Designing a minibinder against a bacterial helix-turn-helix regulator

The binder covers a patch of this helix-turn-helix transcriptional regulator where helices meet a pair of strands, with exposed aromatic and proline side chains flanked by basic ones. All structures and binding outcomes here are computed predictions, with no affinity measurements behind them.

Target: MTDTVRDIFLAFVRVHILYHAAHERIFGAGMAEELGRHGYTLSPGTLYPLLHRLELEGLLVSESEVVGGKVRKYYVATDRGREVLAEIRPKLSELVGEALPHEPNAAARTKSSRTTRR

Starting binder, 94 residues: DDDEALEEYIAEMERAVDGDLDLELLAAFVEYVAEHPDQKKLMARPKKVLLKALKKLGLDELIELVEQFSDDGDAEAFNEFAARFDEVAAKIQQ

Folding the sequences together gives this model.
Amino acid sequence: MTDTVRDIFLAFVRVHILYHAAHERIFGAGMAEELGRHGYTLSPGTLYPLLHRLELEGLLVSESEVVGGKVRKYYVATDRGREVLAEIRPKLSELVGEALPHEPNAAARTKSSRTTRR
Amino acid sequence: DDDEALEEYIAEMERAVDGDLDLELLAAFVEYVAEHPDQKKLMARPKKVLLKALKKLGLDELIELVEQFSDDGDAEAFNEFAARFDEVAAKIQQ
């Protein structure tokens, strides 16, 4: 895997993290499981630094709790994290329109079915 | 598996200590270990990595807490270290 491809996938992972942290609080192992459901398998040595970086940048905030003898650091998106997610959304929409295969235009197909005017 | 993931992370940290270790990388590792409290398999090797990392980053005040870890593992001792680590790291990163 090239550095460019890895950087792109890690950018997608960061967007996933922001999205889930904006809708629920999540901890490291829980985020790993969630990302796995989306097809991303990240080692802890990749995932945990990403969470820490997002908190350092002010996009996430965390609280520690003891749960069953475990210390879990729960992350939620900050107001700034939610703003960043909103700023990203239109750019994602534009990128999807260019990056994904096109399906036939339904309007164009409707026009083509009127072949018997005369 | 949890044990395999921990062994890989420890190996990554061993390389980082010999290379471009920073406070953020160490903090992430401490967070991971604190989340996984079945630490009986953790104490000898992670202890060595932690001591080397703390010395490299100039966090000598935390070394004594790590040196007190038992070979059988002690979640309470590690949690005490982790709490003190978070306090010290927060002051440095402000």
């Amino acid at each position: 895997m090239t550095d460019t491809v890895r950087d792109i996938f890690l950018a997608f992972v960061r967007v996933h993290i922001l999205y889930h942290a904006a809708h629920e609080r999540i901890f490291g192992a829980g985020m790993a499981e969630e990302l796995g459901r989306h097809g991303y398998t990240l080692s802890p040595g990749t995932l945990y630094p990403l969470l820490h970086r997002l908190e350092l940048e002010g996009l996430l905030v965390s609280e520690s709790e003891v749960v069953g003898g475990k210390v879990r650091k729960y992350y939620v998106a900050t107001d700034r994290g939610r703003e960043v997610l909103a700023e990203i959304r239109p750019k994602l929409s534009e990128l999807v329109g260019e990056a994904l295969p096109h399906e036939p235009n339904a309007a164009a197909r409707t026009k083509s079915s009127r072949t018997t005017r005369r | 598996d949890d044990d395999e993931a921990l062994e890989e992370y420890i190996a990554e940290m061993e390389r980082a200590v010999d290379g471009d270790l920073d406070l953020e990388l160490l903090a992430a590792f401490v967070e991971y270990v604190a989340e996984h409290p079945d630490q009986k398999k953790l104490m000898a090797r992670p202890k060595k990595v932690l001591l080397k990392a703390l010395k490299k980053l100039g966090l000598d005040e935390l070394i004594e807490l790590v040196e007190q870890f038992s070979d059988d593992g002690d979640a309470e001792a590690f949690n005490e270290f982790a709490a003190r680590f978070d306090e010290v790291a927060a002051k440095i990163q402000q």

Target residues are always labelled as such, and all others belong to the binder.

The first candidate carries Ala27Lys, Tyr32Trp and Glu35Ile, all in helix 2. In predicted binding, it is a large step backward from the starting design. Originally, Ala27 touches target His52, Tyr32 lies against target Pro44 and Tyr48, and Glu35 hydrogen-bonds to target Tyr48 and the Ala29 backbone. Isoleucine cannot make those side-chain bonds, which may matter, but the variant has no reliable placement to inspect.

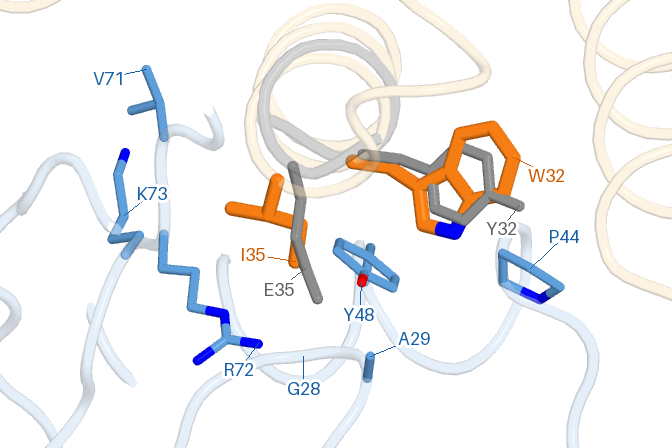
Glu35Ile and Tyr32Trp laid onto the earlier pose near target Ala29, Pro44 and Tyr48, with old side chains gray, new ones orange and target residues blue. Dashes in these pictures mark polar contacts in a single prediction; a bond that most other predictions lack is treated as absent in the text.

Next come Glu24Met, Ala28Thr and Tyr32Leu, in the same helix. Predicted binding is far worse than the starting design's, and the docking becomes uncertain. Methionine gives up Glu24's salt bridge to target Arg53, while branched threonine may fit poorly where Ala28 meets target Tyr48 and Pro49.

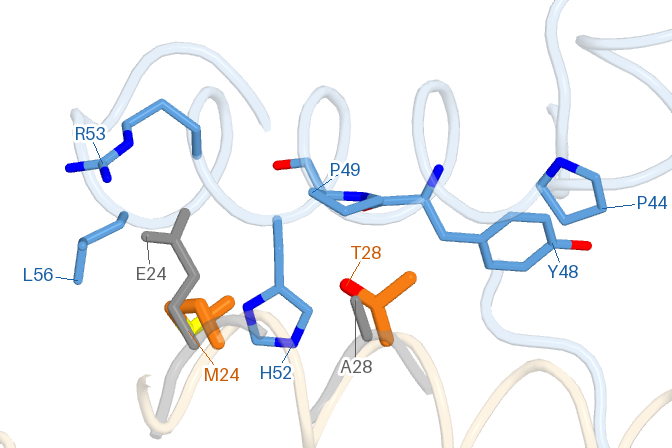
Glu24Met and Ala28Thr laid onto the earlier pose near target Tyr48, Pro49 and Arg53.

Another candidate combines Glu12Met in helix 1, Glu31Asn in helix 2 and Asn79Leu in helix 5. Binding-wise, it is predicted to be severely impaired, with no dependable pose. Glu12 is peripheral and Asn79 touches target Val71, but Glu31 lies against target Tyr48 and Lys73 and hydrogen-bonds to target Tyr75. Neutral asparagine may be a poor partner for that lysine.

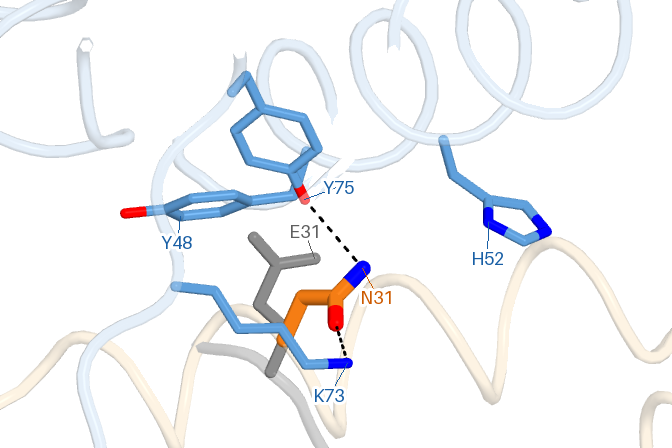
Glu31Asn with target Tyr48, Lys73 and Tyr75.

With Ala27Ile, Tyr32Glu and Ala34Gln in helix 2, the model expects much weaker binding than at the start. It cannot place the variant convincingly. Ala34's hydrogen bond to target Val71 uses only backbone atoms, so I would sooner suspect the loss of Tyr32's ring or extra bulk beside target His52.

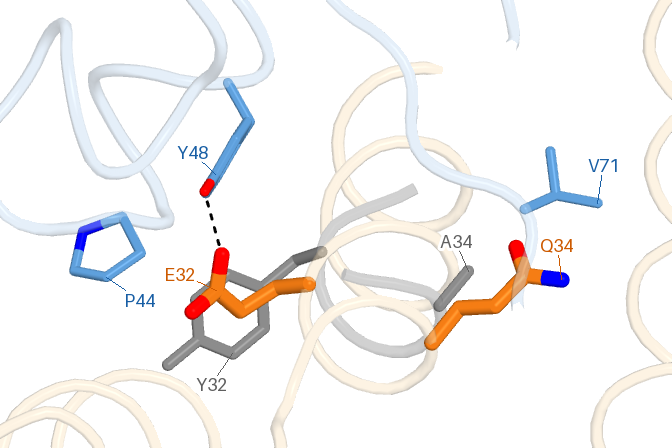
Tyr32Glu and Ala34Gln with target Pro44, Tyr48 and Val71.

Now take Ala28Pro in helix 2 with Ala83Leu in helix 5. In terms of predicted binding, the pair is an improvement. Pro28 keeps alanine's contacts with target Tyr48 and Pro49 and adds target His52, while Leu83 reaches target Val71, which alanine does not steadily touch. Elsewhere, Asp86 gains a hydrogen bond to target Ser64, and Leu25 leaves target Pro49. Better nonpolar packing probably helps, though the credit cannot be divided. This becomes the best design so far, and both substitutions carry forward.

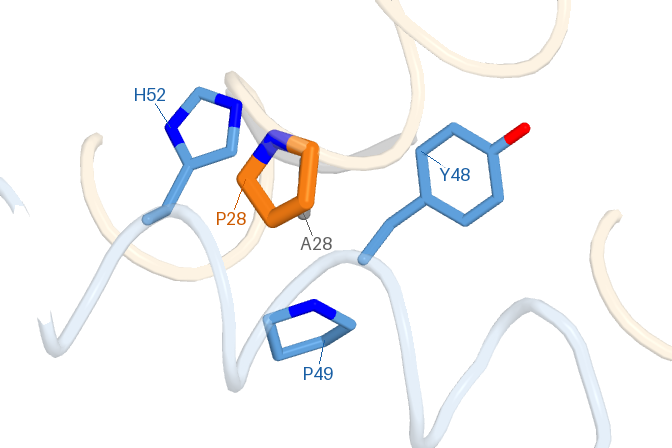
Ala28Pro with target Tyr48, Pro49 and His52.

The following candidate has Glu35Arg and, in helix 5, Asp86Ser. Its computed binding is far worse than that of the best design so far, and no trustworthy pose emerges. Glu35's hydrogen-bond acceptor becomes a positive side chain near target Arg72, and serine cannot keep Asp86's salt bridge to target Lys73. Both plausibly clash with this basic surface's preferences.

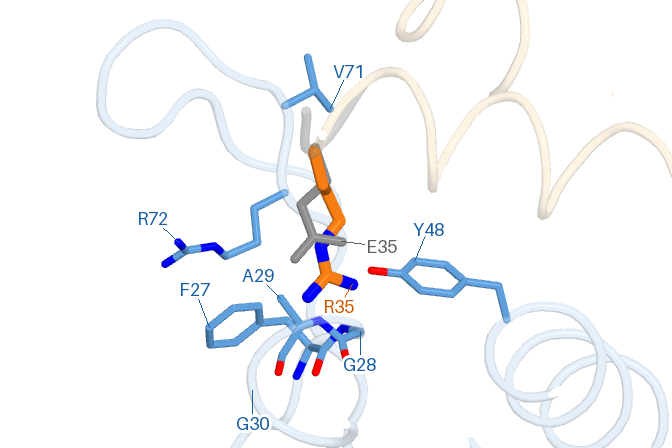
Glu35Arg laid onto the earlier pose near target Ala29, Tyr48 and Arg72.

With Tyr32Ser, Leu83Phe and Asp86Ser, predicted binding is badly impaired. Phe83 keeps target Val71 and adds target Ser64, but Ser32 loses target Pro44, and Ser86 only grazes target Lys73, without the salt bridge or the bond to target Ser64. The smaller side chains apparently lose more than phenylalanine adds.

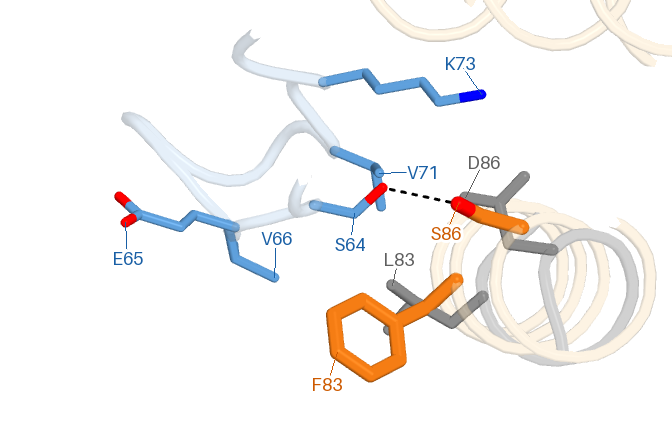
Leu83Phe and Asp86Ser with target Ser64, Val71 and Lys73.

The Pro28Tyr and Glu31Leu candidate will presumably bind much more weakly than the best design so far. Its position on the target is unresolved. Tyrosine may be too large for proline's niche, and leucine cannot reproduce Glu31's hydrogen bond to target Tyr75.

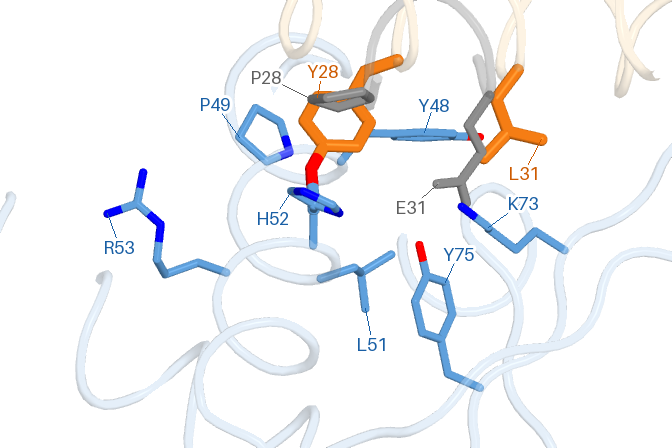
Pro28Tyr and Glu31Leu with target Tyr48, Pro49, His52 and Tyr75.

Together, Tyr32Met, Asn79His and Asp86Thr are a large predicted step backward. The binder shifts, and Met32 retains target Tyr48 but not target Pro44. Asn79's hydrogen bond to the target Gly69 backbone disappears, and neither His79 nor Thr86 holds a steady contact. Helix 1 makes new contacts, but these seem not to compensate for helix 5 loosening from the strands.

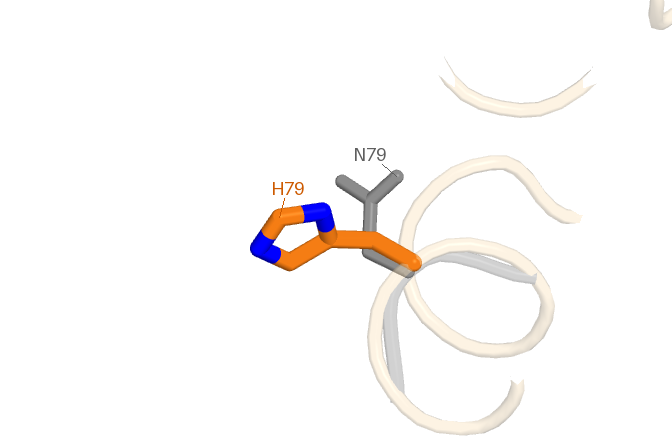
Asn79His, with the old binder laid onto the new pose and no target residue close enough to draw.

After Glu12Leu and Glu31Leu, modelled binding is far below that of the best design so far, with no credible docking. Glu12 only brushes target Gly45, so the likelier cause is putting a hydrocarbon at position 31, beside the target's Lys73 and Tyr75.

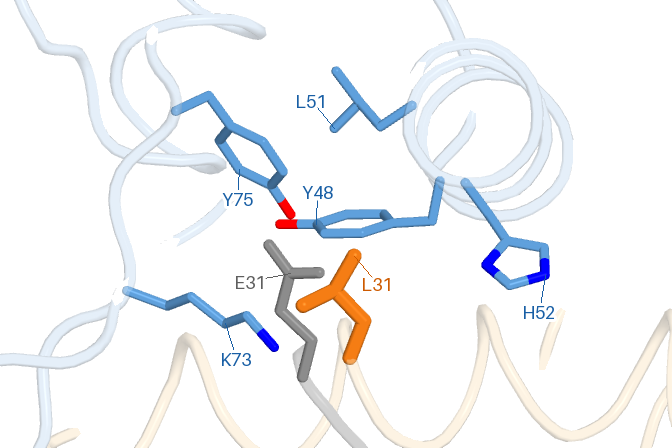
Glu31Leu with target Tyr48, Lys73 and Tyr75.

The candidate with Tyr9Ile in helix 1 and Ala34Ile is predicted to be heavily impaired. Again the placement is uncertain. Tyr9's flat ring covers target Pro44 and Gly45, which branched isoleucine may do poorly, and Ala34 skims target Lys70 and Val71, where added bulk could interfere.

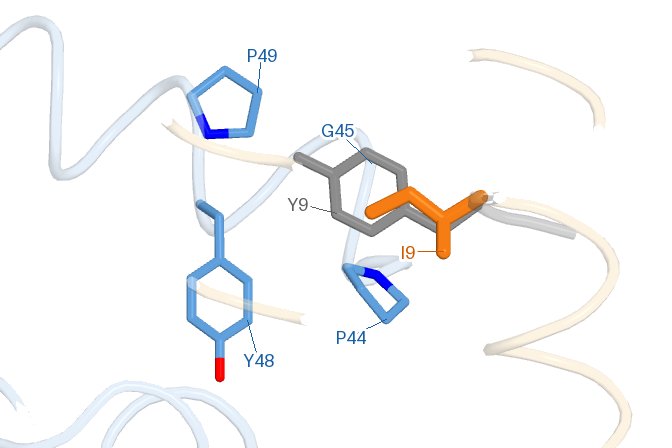
Tyr9Ile with target Pro44, Gly45 and Tyr48.

Glu31Gln with Tyr32Asp is expected to give much weaker binding than the best design so far. Gln31 still hydrogen-bonds to target Tyr75, and Asp32 still touches target Pro44 and Tyr48, although Glu35 moves from target Ala29 toward target Arg72. The contacts alone hardly explain so large a drop. Losing the charge at 31 or replacing the ring at 32 with an acid may be responsible.

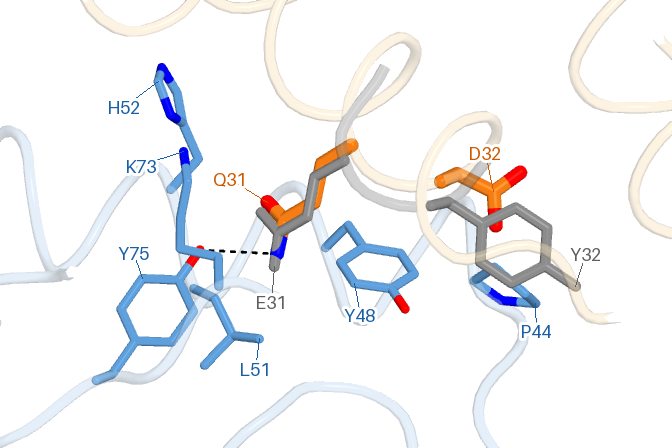
Glu31Gln and Tyr32Asp with target Pro44, Tyr48, Lys73 and Tyr75.

Next are Asp1Ser at the N-terminus, Pro37Asp in the loop after helix 2 and Gln93Glu in helix 5. For predicted binding, they are an improvement over the best design so far. Position 1 makes no steady contact either way. Asp37 settles against target Lys70, which proline only grazes, and Glu93 keeps glutamine's contact with target Leu56 while adding a hydrogen bond to target His52. Asn79 also gains a bond to the target Val71 backbone. Acids plausibly suit these edges, though no substitution is tested alone. All three carry forward.

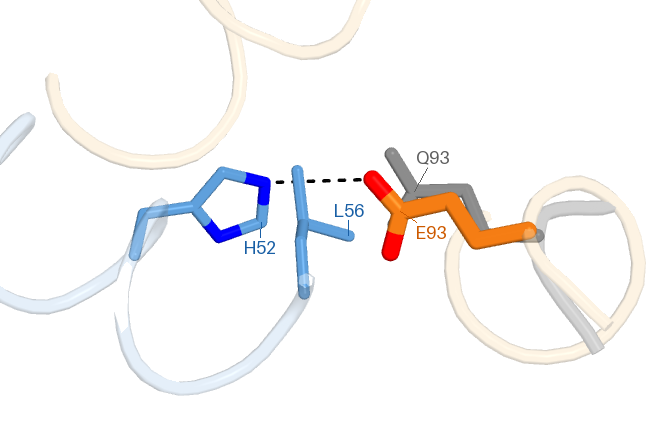
Gln93Glu with target His52 and Leu56.

After Glu64Lys in helix 4 and Ala77Lys and Ala89Lys in helix 5, predicted binding is on par with the best design so far. None of these positions steadily touches the target before or after, which probably explains the tolerance for positive charge. Elsewhere, Glu24 loses its salt bridge to target Arg53 and Glu31 gains a hydrogen bond to target His52. The lysines are not kept.

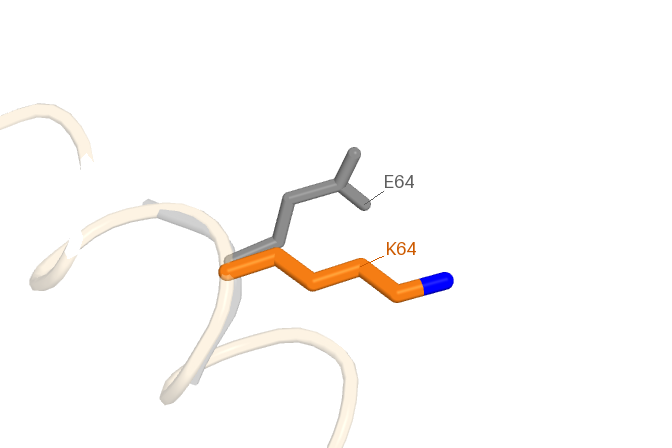
Glu64Lys, with no target residue close enough to draw.

With Ala5Gly in helix 1, Glu35Met and Ala75Ile in helix 5, the model rates binding as impaired. Glycine largely gives up alanine's contact with target Pro44. Met35 lies against target Arg72 without glutamate's hydrogen bonds to target Ala29 and Tyr48. Ile75 newly reaches target Lys70, apparently too little to offset these losses.

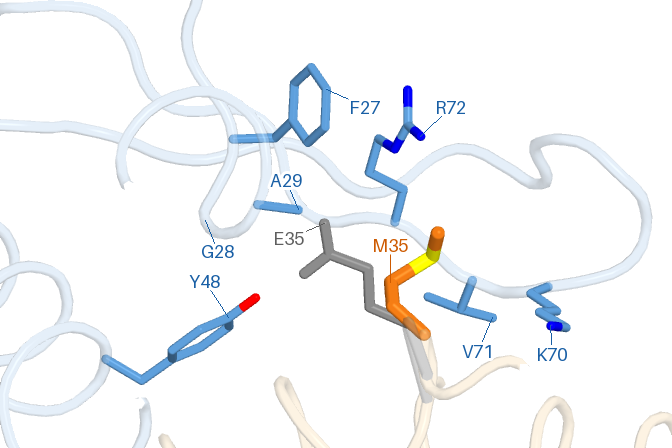
Glu35Met with target Ala29, Tyr48 and Arg72.

Glu31Asp with His36Asn, in the loop after helix 2, will presumably bind about as well as the best design so far. Shorter Asp31 loses target Tyr48 and Tyr75 but forms a salt bridge with target Lys73. Asn36 hydrogen-bonds to target Tyr48, whereas histidine only brushes target Lys70, and Glu35 pairs with target Arg72. It looks like an even exchange, and neither substitution is kept.

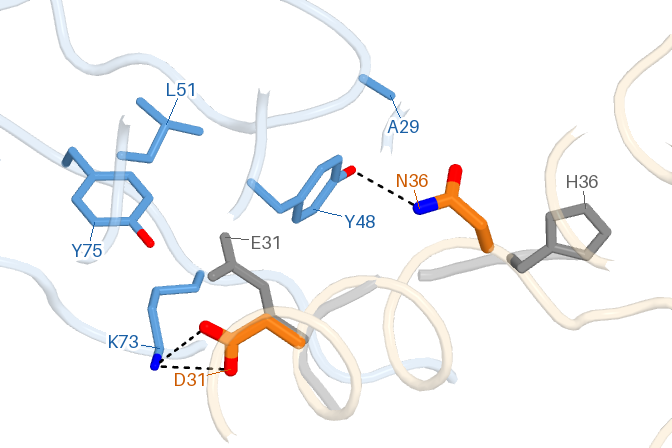
Glu31Asp and His36Asn with target Tyr48, Lys73 and Tyr75.

Pro28Tyr with Glu31Thr is, in predicted binding, a large step backward, leaving no reliable pose. Tyrosine may again crowd the niche at target Tyr48, Pro49 and His52, while short, neutral threonine is a poor stand-in for glutamate beside target Lys73.

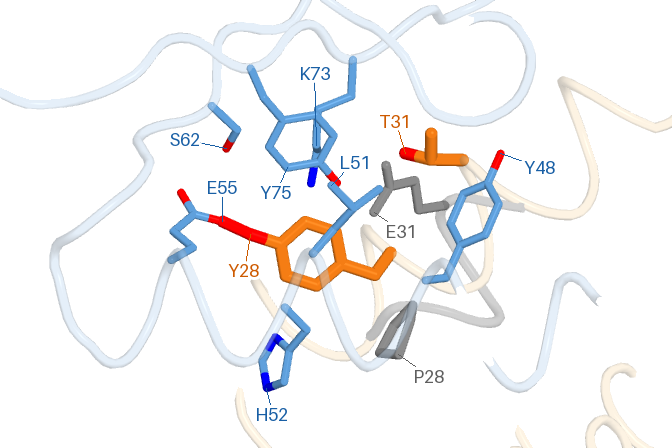
Pro28Tyr and Glu31Thr with target Tyr48, His52, Lys73 and Tyr75.

The best design overall carries Asp1Ser, Ala28Pro, Pro37Asp, Ala83Leu and Gln93Glu. It is predicted to bind far better than the starting design, with a confidently modelled interface.

Final binder: SDDEALEEYIAEMERAVDGDLDLELLAPFVEYVAEHDDQKKLMARPKKVLLKALKKLGLDELIELVEQFSDDGDAEAFNEFALRFDEVAAKIEQ

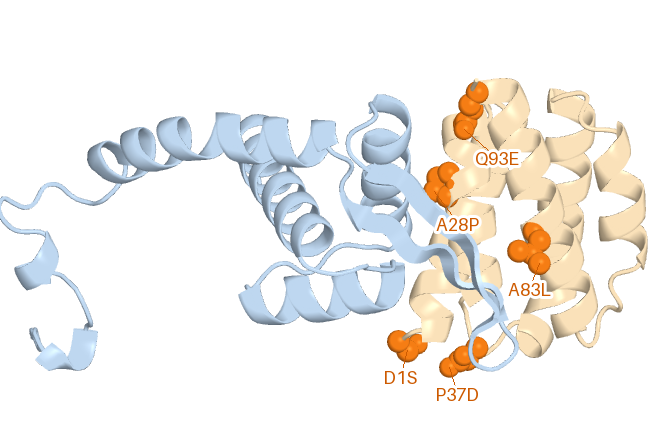
The final complex, with the target pale blue, the binder pale orange and side chains that differ from the start as orange spheres.

Every candidate changes several residues, so preferences at single positions remain inferences. The predictions favor compact nonpolar side chains at 28 and 83, with proline against target Tyr48, Pro49 and His52 and leucine against target Val71. They favor keeping Tyr9 and Tyr32 around target Pro44, and Asn79 for hydrogen bonds to the target backbone.

Around that core, they favor acids: glutamate or possibly aspartate at 31 and aspartate at 86 near target Lys73, Glu35 at target Ala29 and Tyr48, Asp37 at target Lys70, and Glu93 at target His52. They argue against tyrosine at 28, replacing Tyr32, or removing the negative charge at 31, 35 or 86, while added lysines appear tolerable away from the interface.